# Fitting a nanobody to a ribonuclease P protein

The target is the ribonuclease P protein component from Bacillota: MLAKRYRLTKRGSFAYVYKKGETARGKHFTLVFVRGKDAPRIGVSVGNKVGHAVVRNKLKRRIRAVIGSKIRAIKPCQAIVAAKKDAAGLTFAEVESEICSLIAKSNLAIDEKKD

The starting binder is a nanobody of 118 residues: QVQLQESGGGLVQPGGSLRLSCIASGRISSNYELGWFRQVPGKERTFVSGINWNLGTTYYVNSVKGRFTISRDRAKNTVYLQMNSLKPEDTAVYYCAAIQISKLLFYWGQGTQVTVSS

Backbone model:
Amino acid sequence: MLAKRYRLTKRGSFAYVYKKGETARGKHFTLVFVRGKDAPRIGVSVGNKVGHAVVRNKLKRRIRAVIGSKIRAIKPCQAIVAAKKDAAGLTFAEVESEICSLIAKSNLAIDEKKD
Amino acid sequence: QVQLQESGGGLVQPGGSLRLSCIASGRISSNYELGWFRQVPGKERTFVSGINWNLGTTYYVNSVKGRFTISRDRAKNTVYLQMNSLKPEDTAVYYCAAIQISKLLFYWGQGTQVTVSS
């Protein structure tokens, strides 16, 4: 579960991130993000093309669970995890793998071990 | 733990090509991605290209798409980056990285210099 203080929930904040953000695209998800100074705030976008409300809500819960388990390893930012239509078919491990990969590729992961 | 050894860097003219190699030693399981980051002095490392170790799915930053090709040889525990149509802005130290994805844990090589200059 992703705690409320780490959620990006305001409509204006979503519009801001989409307008100003950098984009990392994966096969089933897109990560749009703006670097910041405050604790990370992560929104989830699962559109109607993904499926009916039950399917969309299940996918949203999985995405938030992945983010919540990693939140301490994410750099300050405002970001949106946007699901593509085929994302509902993924297992939890596949959702986790792709989202974590996008975070790493976006330089948003706090790297605990440095050379 | 994973140890990484890069090779293949050097000096080339604009439009030239280089092939980077990275040999991994230690335990590489199905939950890893391998790839390349690059760093210009005074700036943070940035992602270049990656490959999911088990599935073979490839990823590229937009500025290198169509010019760079990542591949892997699982039998040799090696990842390659074929760099074609090189530009001066590709000049950087290129680091091989192994990422234990579910834990967001990074292992880094020592880096290899790529210089693109007339």

The site includes a target helix bearing S97, C100, S101, A104 and K105, the following loop with A109 and D111, and nearby K70 and A73. Numbering runs sequentially along each chain, without an antibody scheme. Every structure and binding outcome here is computed, not measured.

## Design 1

Q: Does F106D, in CDR3, make the association less stable?

A: Yes, it is predicted to be less stable. Binder F106 rests against target A104, A109 and D111, whereas the variant cannot be placed reliably. Aspartate removes the ring and probably repels D111.

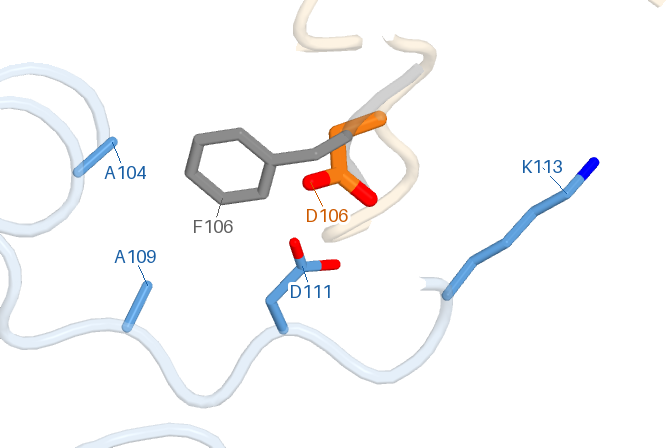
F106D overlaid on the earlier pose, with the old side chain gray, the new one orange, and target A104, A109 and D111 blue. These views use one predicted model apiece and draw its polar contacts as dashes; the text follows the consensus of the predictions, so the two can differ.

## Design 2

Q: Which binds more tightly, the CDR2 variant Y59N or the running best?

A: The running best, by prediction. Binder Y59 lies against target K105, and asparagine may be too short to cover that lysine's hydrocarbon stem. No dependable pose emerges to confirm this.

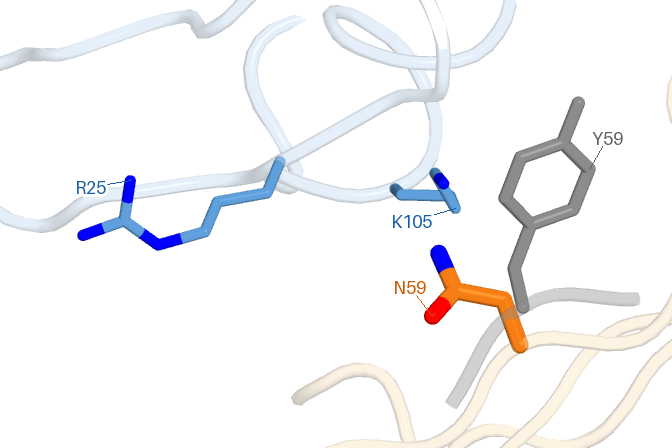
Y59N with target R25 and K105.

## Design 3

Q: What do I101V and L105N, both in CDR3, do to binding?

A: They reduce predicted binding. Binder I101 touches target S97 and S101, while L105 has no lasting partner. Valine may fill the space less well, but with paired edits and an uncertain pose, neither can be blamed alone.

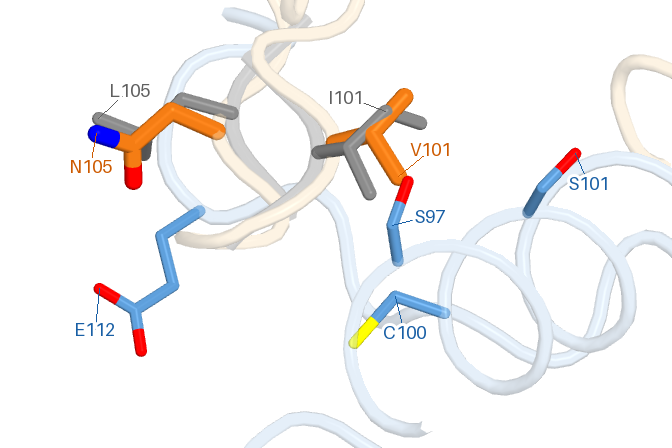
I101V and L105N with target S97, S101 and E112.

## Design 4

Q: S102T in CDR3: gain, loss, or wash?

A: A predicted gain, and it becomes the running best. Threonine keeps serine's backbone hydrogen bond to target K70 and adds contact with target E96. Its extra methyl group plausibly supplies that packing.

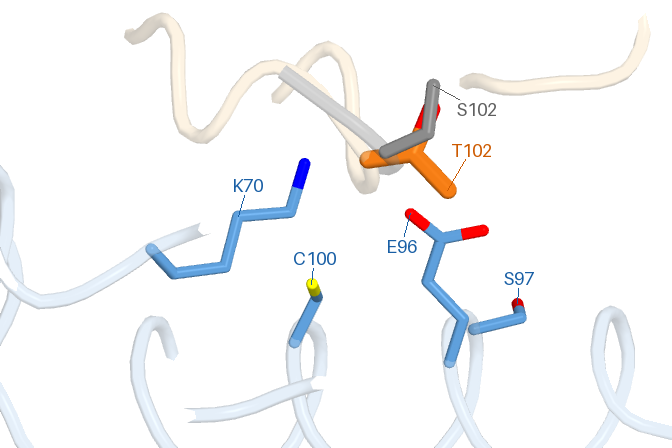
S102T with target K70 and E96.

## Design 5

Q: Is Y59Q with T102E beneficial, detrimental, or neutral?

A: Strongly detrimental in the prediction, with no reliable pose. The binder gives up both the ring on target K105 and the threonine on target E96. Glutamate might also repel E96, though the edits' effects cannot be separated.

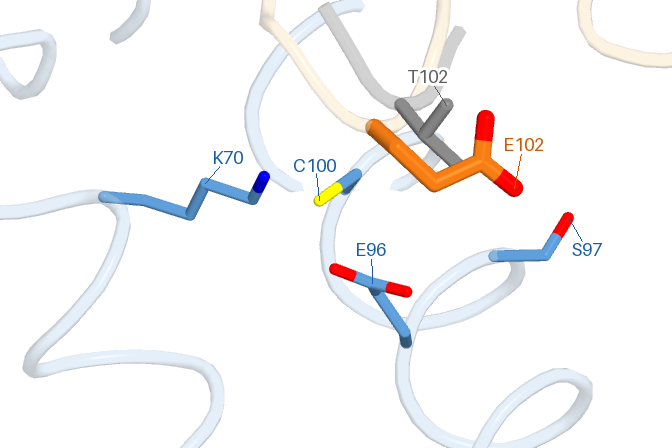
T102E with target K70 and E96.

## Design 6

Q: Does L105F weaken binding?

A: No, predicted binding looks unaffected, and leucine stays. Binder L105 only grazes target E112, and phenylalanine finds no steady partner, so the larger side chain seems to have little to offer.

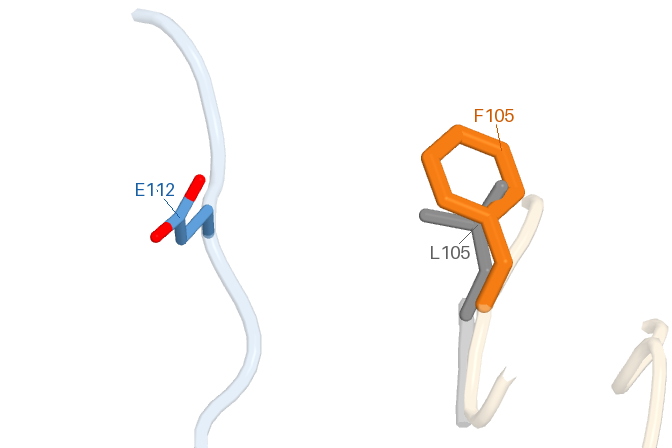
L105F with target E112.

## Design 7

Q: Does Y59E destabilize the complex?

A: Yes, the modelled complex is less stable. Glutamate keeps tyrosine's contact with target K105 and adds a salt bridge, but binder E33 loses its own bridge to that lysine. The two acids apparently compete for one charge, leaving nothing to repay the loss of the ring.

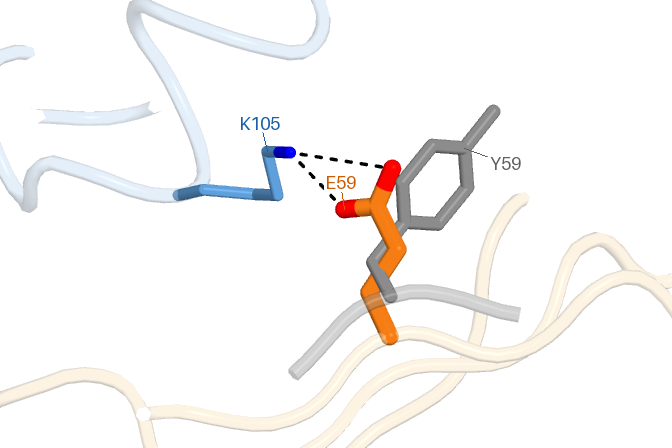
Y59E with target K105.

## Design 8

Q: Which holds the target more tightly, the CDR3 variant L104N or the running best?

A: The running best, by a wide predicted margin. Binder L104 nestles against target C100, I103 and A109. Asparagine is similar in size but polar, which probably suits this nonpolar patch poorly, and the pose becomes uncertain.

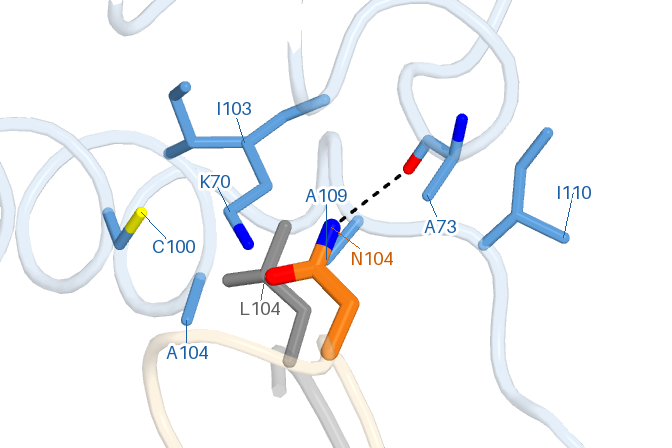
L104N with target C100, I103 and A109.

## Design 9

Q: What is the consequence of L104Y?

A: Greatly reduced predicted binding, with no convincing pose. Tyrosine offers plenty of nonpolar surface, but its long, rigid, hydroxyl-tipped side chain may not fit where leucine meets target C100, I103 and A109.

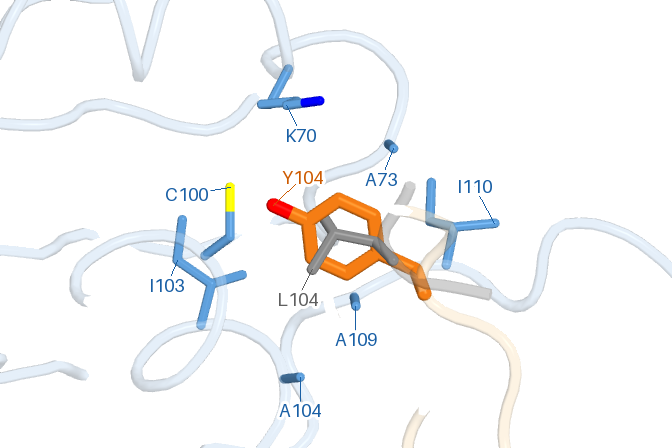
L104Y with target C100, I103 and A109.

## Design 10

Q: L104H plus L105D: gain, loss, or wash?

A: A large predicted loss. Both binder leucines turn polar, and the placement is unresolved. L104 sits on the target's nonpolar patch while L105 merely brushes target E112, making L104H the likelier, though unproven, cause.

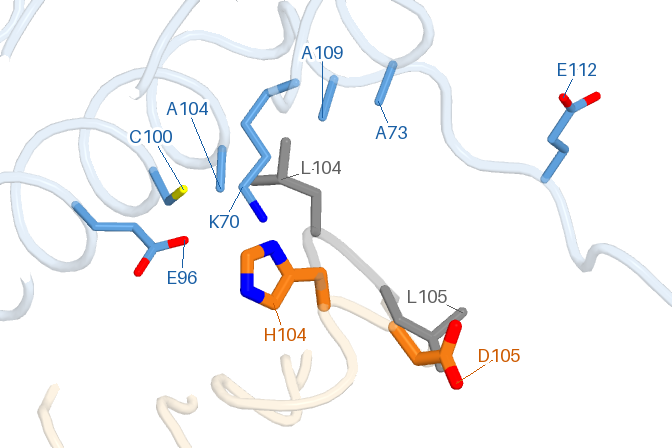
L104H and L105D overlaid on the earlier pose, with target C100, A109 and E112.

## Design 11

Q: Which label fits L104Y with F106L: beneficial, detrimental, or neutral?

A: Detrimental, and severely so by prediction. The edits replace neighbouring contacts that span target C100 to D111, and no trustworthy pose results. L104Y does badly alone, so we learn little about F106L.

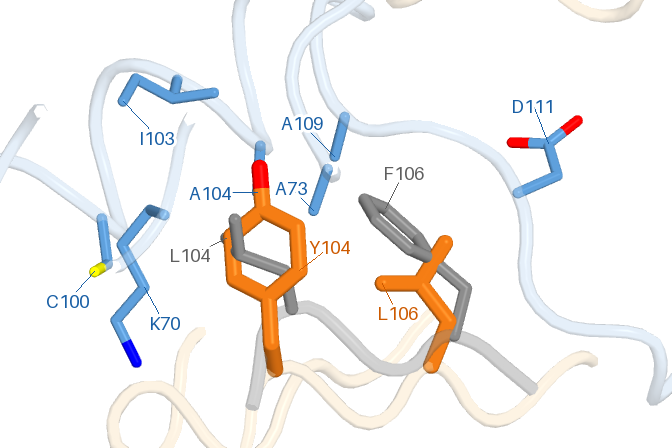
L104Y and F106L with target C100, I103, A109 and D111.

## Design 12

Q: Does L104T weaken binding?

A: Yes, predicted binding falls sharply, and the pose is in doubt. Shorter and more polar than leucine, threonine probably cannot cover target C100, I103 and A109.

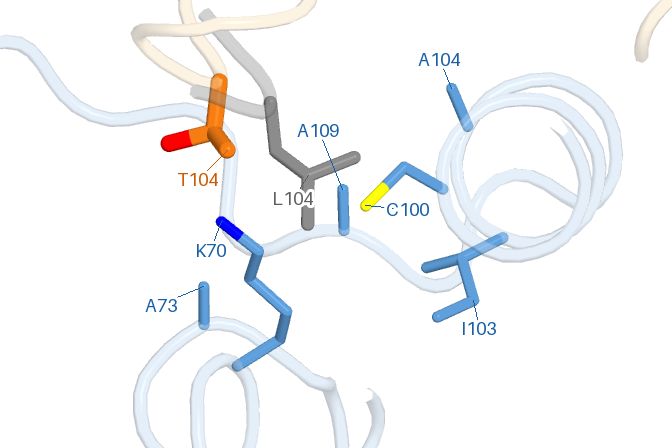
L104T overlaid on the earlier pose, with target C100, I103 and A109.

## Design 13

Q: Does F106R make the association less stable?

A: No, it is predicted to be more stable, and the edit is carried forward. Where phenylalanine only packs, arginine forms a salt bridge with target D111 and hydrogen bonds to target N107 and the backbone of A104 and A109. These seem to outweigh the like charge of nearby target K75 and binder L104's lost contact with A109. An acidic partner also fits aspartate's poor showing here.

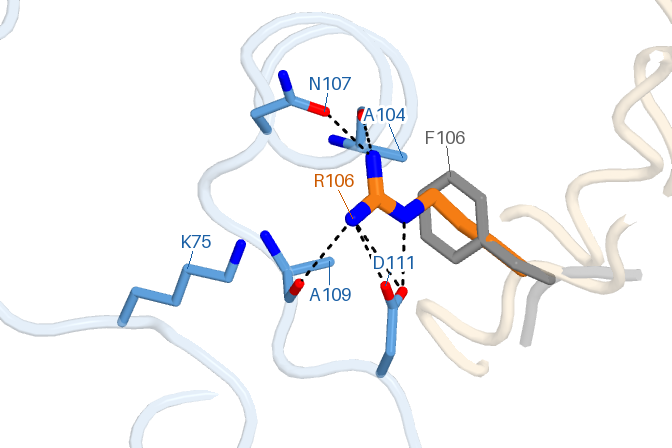
F106R with target K75, A104, N107, A109 and D111.

## Design 14

Q: Which binds more tightly, the running best or a variant with E33I in CDR1 and L104R?

A: The running best is predicted to, by far. Isoleucine cannot reproduce binder E33's hydrogen bond to target S101 or its salt bridge with K105, and arginine puts charge where leucine meets target K70, A73, C100 and I103. The pose is unclear, and either edit could contribute.

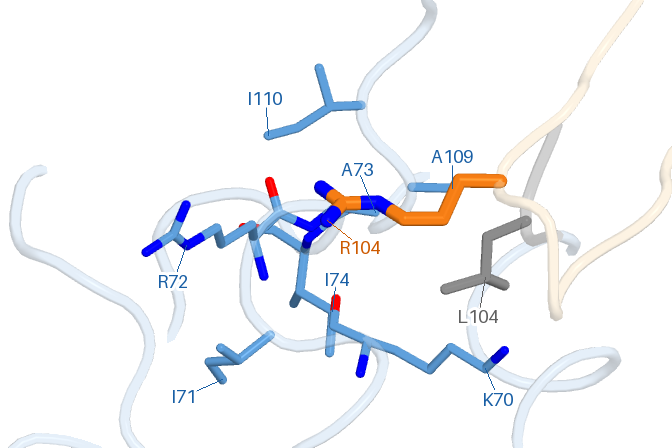
L104R overlaid on the earlier pose, with target K70, A73 and I74.

## Design 15

Q: What does E33F do to binding?

A: It enhances predicted binding and joins the running best. Glutamate's polar bonds to target S101 and K105 give way to a ring lying on S101 and A104, suggesting that this helix face welcomes nonpolar cover.

The binder also moves. Its N31 and N52 gain hydrogen bonds to target S97 and S101 respectively, and its F37 meets target N107, while its E44, I101 and T102 each lose a contact. The benefit may belong to the whole rearrangement.

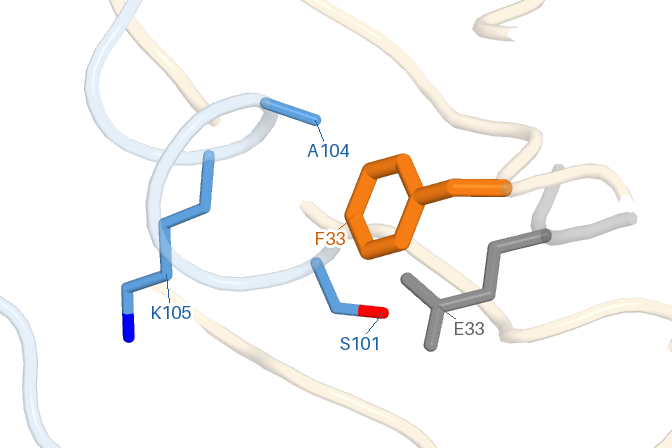
E33F with target S101, A104 and K105.

## Design 16

Q: K103R with R106F, both in CDR3: gain, loss, or wash?

A: A large predicted gain, and both edits are kept. Binder residue 103 stays marginal, skimming target A73 and now S69. Restored F106 trades arginine's polar bonds for packing against target A109 and D111, and removes the positive charge near target K75.

The pose shifts again: binder F33 moves from target A104 to C100, framework F47 takes up A104, and framework E44 bonds to target N107. Phenylalanine may suit a binder carrying F33 better than arginine does, but neither edit is tested alone in this setting.

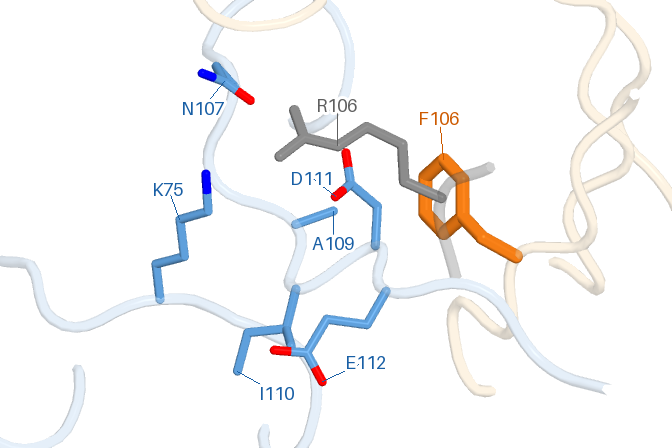
R106F with target K75, A109 and D111.

## Design 17

Q: Is F33E with T58E in CDR2 beneficial, detrimental, or neutral?

A: Highly detrimental, the prediction says. The ring's packing against target C100 and S101 is replaced by a hydrogen bond to S101. As the binder shifts, it gains some contacts, but its F47, N52 and L55 lose target A104, S97 and A93 respectively. Binder residue 58 has no steady contact either way, which points toward F33E without clearing T58E.

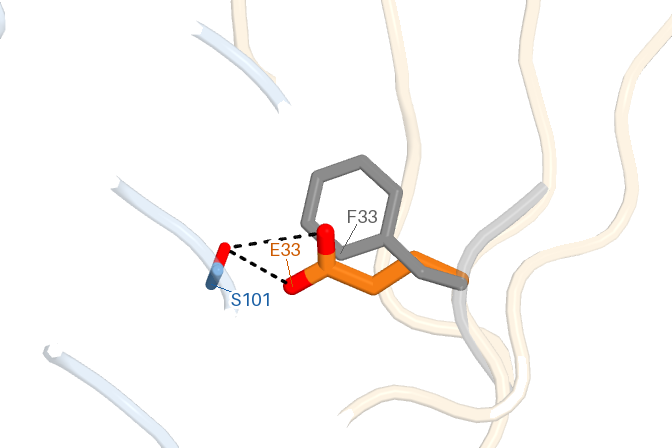
F33E with target S101, the old binder overlaid on the new pose.

## Design 18

Q: Does N52F, in CDR2, weaken binding?

A: Yes, predicted binding is much weaker, and no clear pose emerges. Binder N52 hydrogen-bonds to target S97. Phenylalanine cannot make that bond and may crowd the helix.

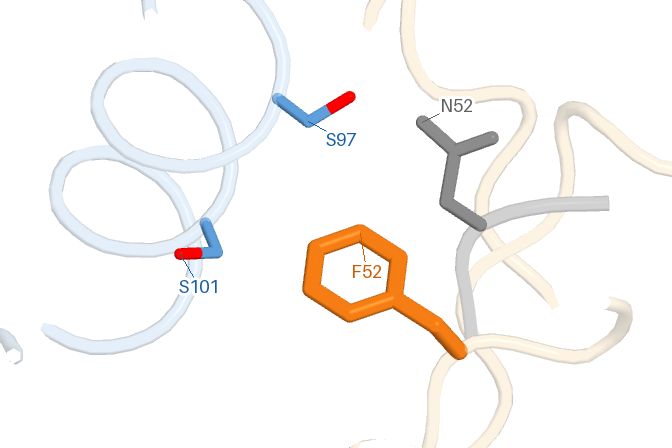
N52F with target S97 and S101.

## What this target wants

Design 16 is the overall best, predicted to bind far better than the start, and differs from it by E33F, S102T and K103R: QVQLQESGGGLVQPGGSLRLSCIASGRISSNYFLGWFRQVPGKERTFVSGINWNLGTTYYVNSVKGRFTISRDRAKNTVYLQMNSLKPEDTAVYYCAAIQITRLLFYWGQGTQVTVSS

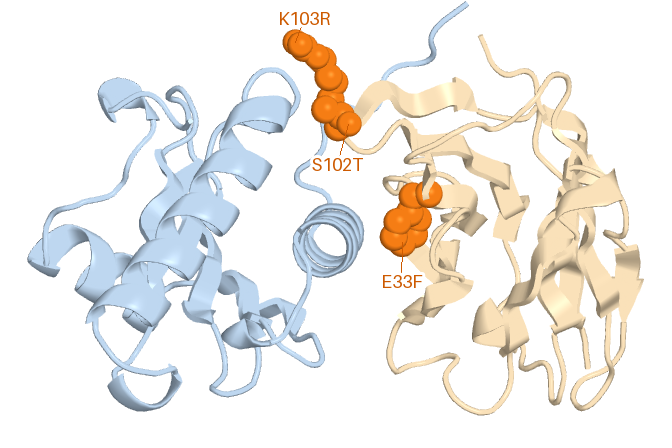
The final complex, with the target pale blue, the binder pale orange, and side chains changed from the start as orange spheres.

The predictions favor leucine at binder position 104, against target K70, A73 and I103, and phenylalanine at 33, over target C100 and S101. In CDR2 they favor the small, polar N52 bonded to target S97, and the aromatic Y59, which ends up across target S97, E98 and S101.

In CDR3, I101 and T102 make backbone hydrogen bonds to target K70 and S69, with threonine preferred over serine. Position 106 can engage target A109 and D111 through arginine or phenylalanine, and the best design uses the ring.

The predictions argue against polar or bulkier replacements for binder L104, aspartate at 106, a large ring at 52, and trading Y59 for a smaller polar residue, even one that makes a salt bridge.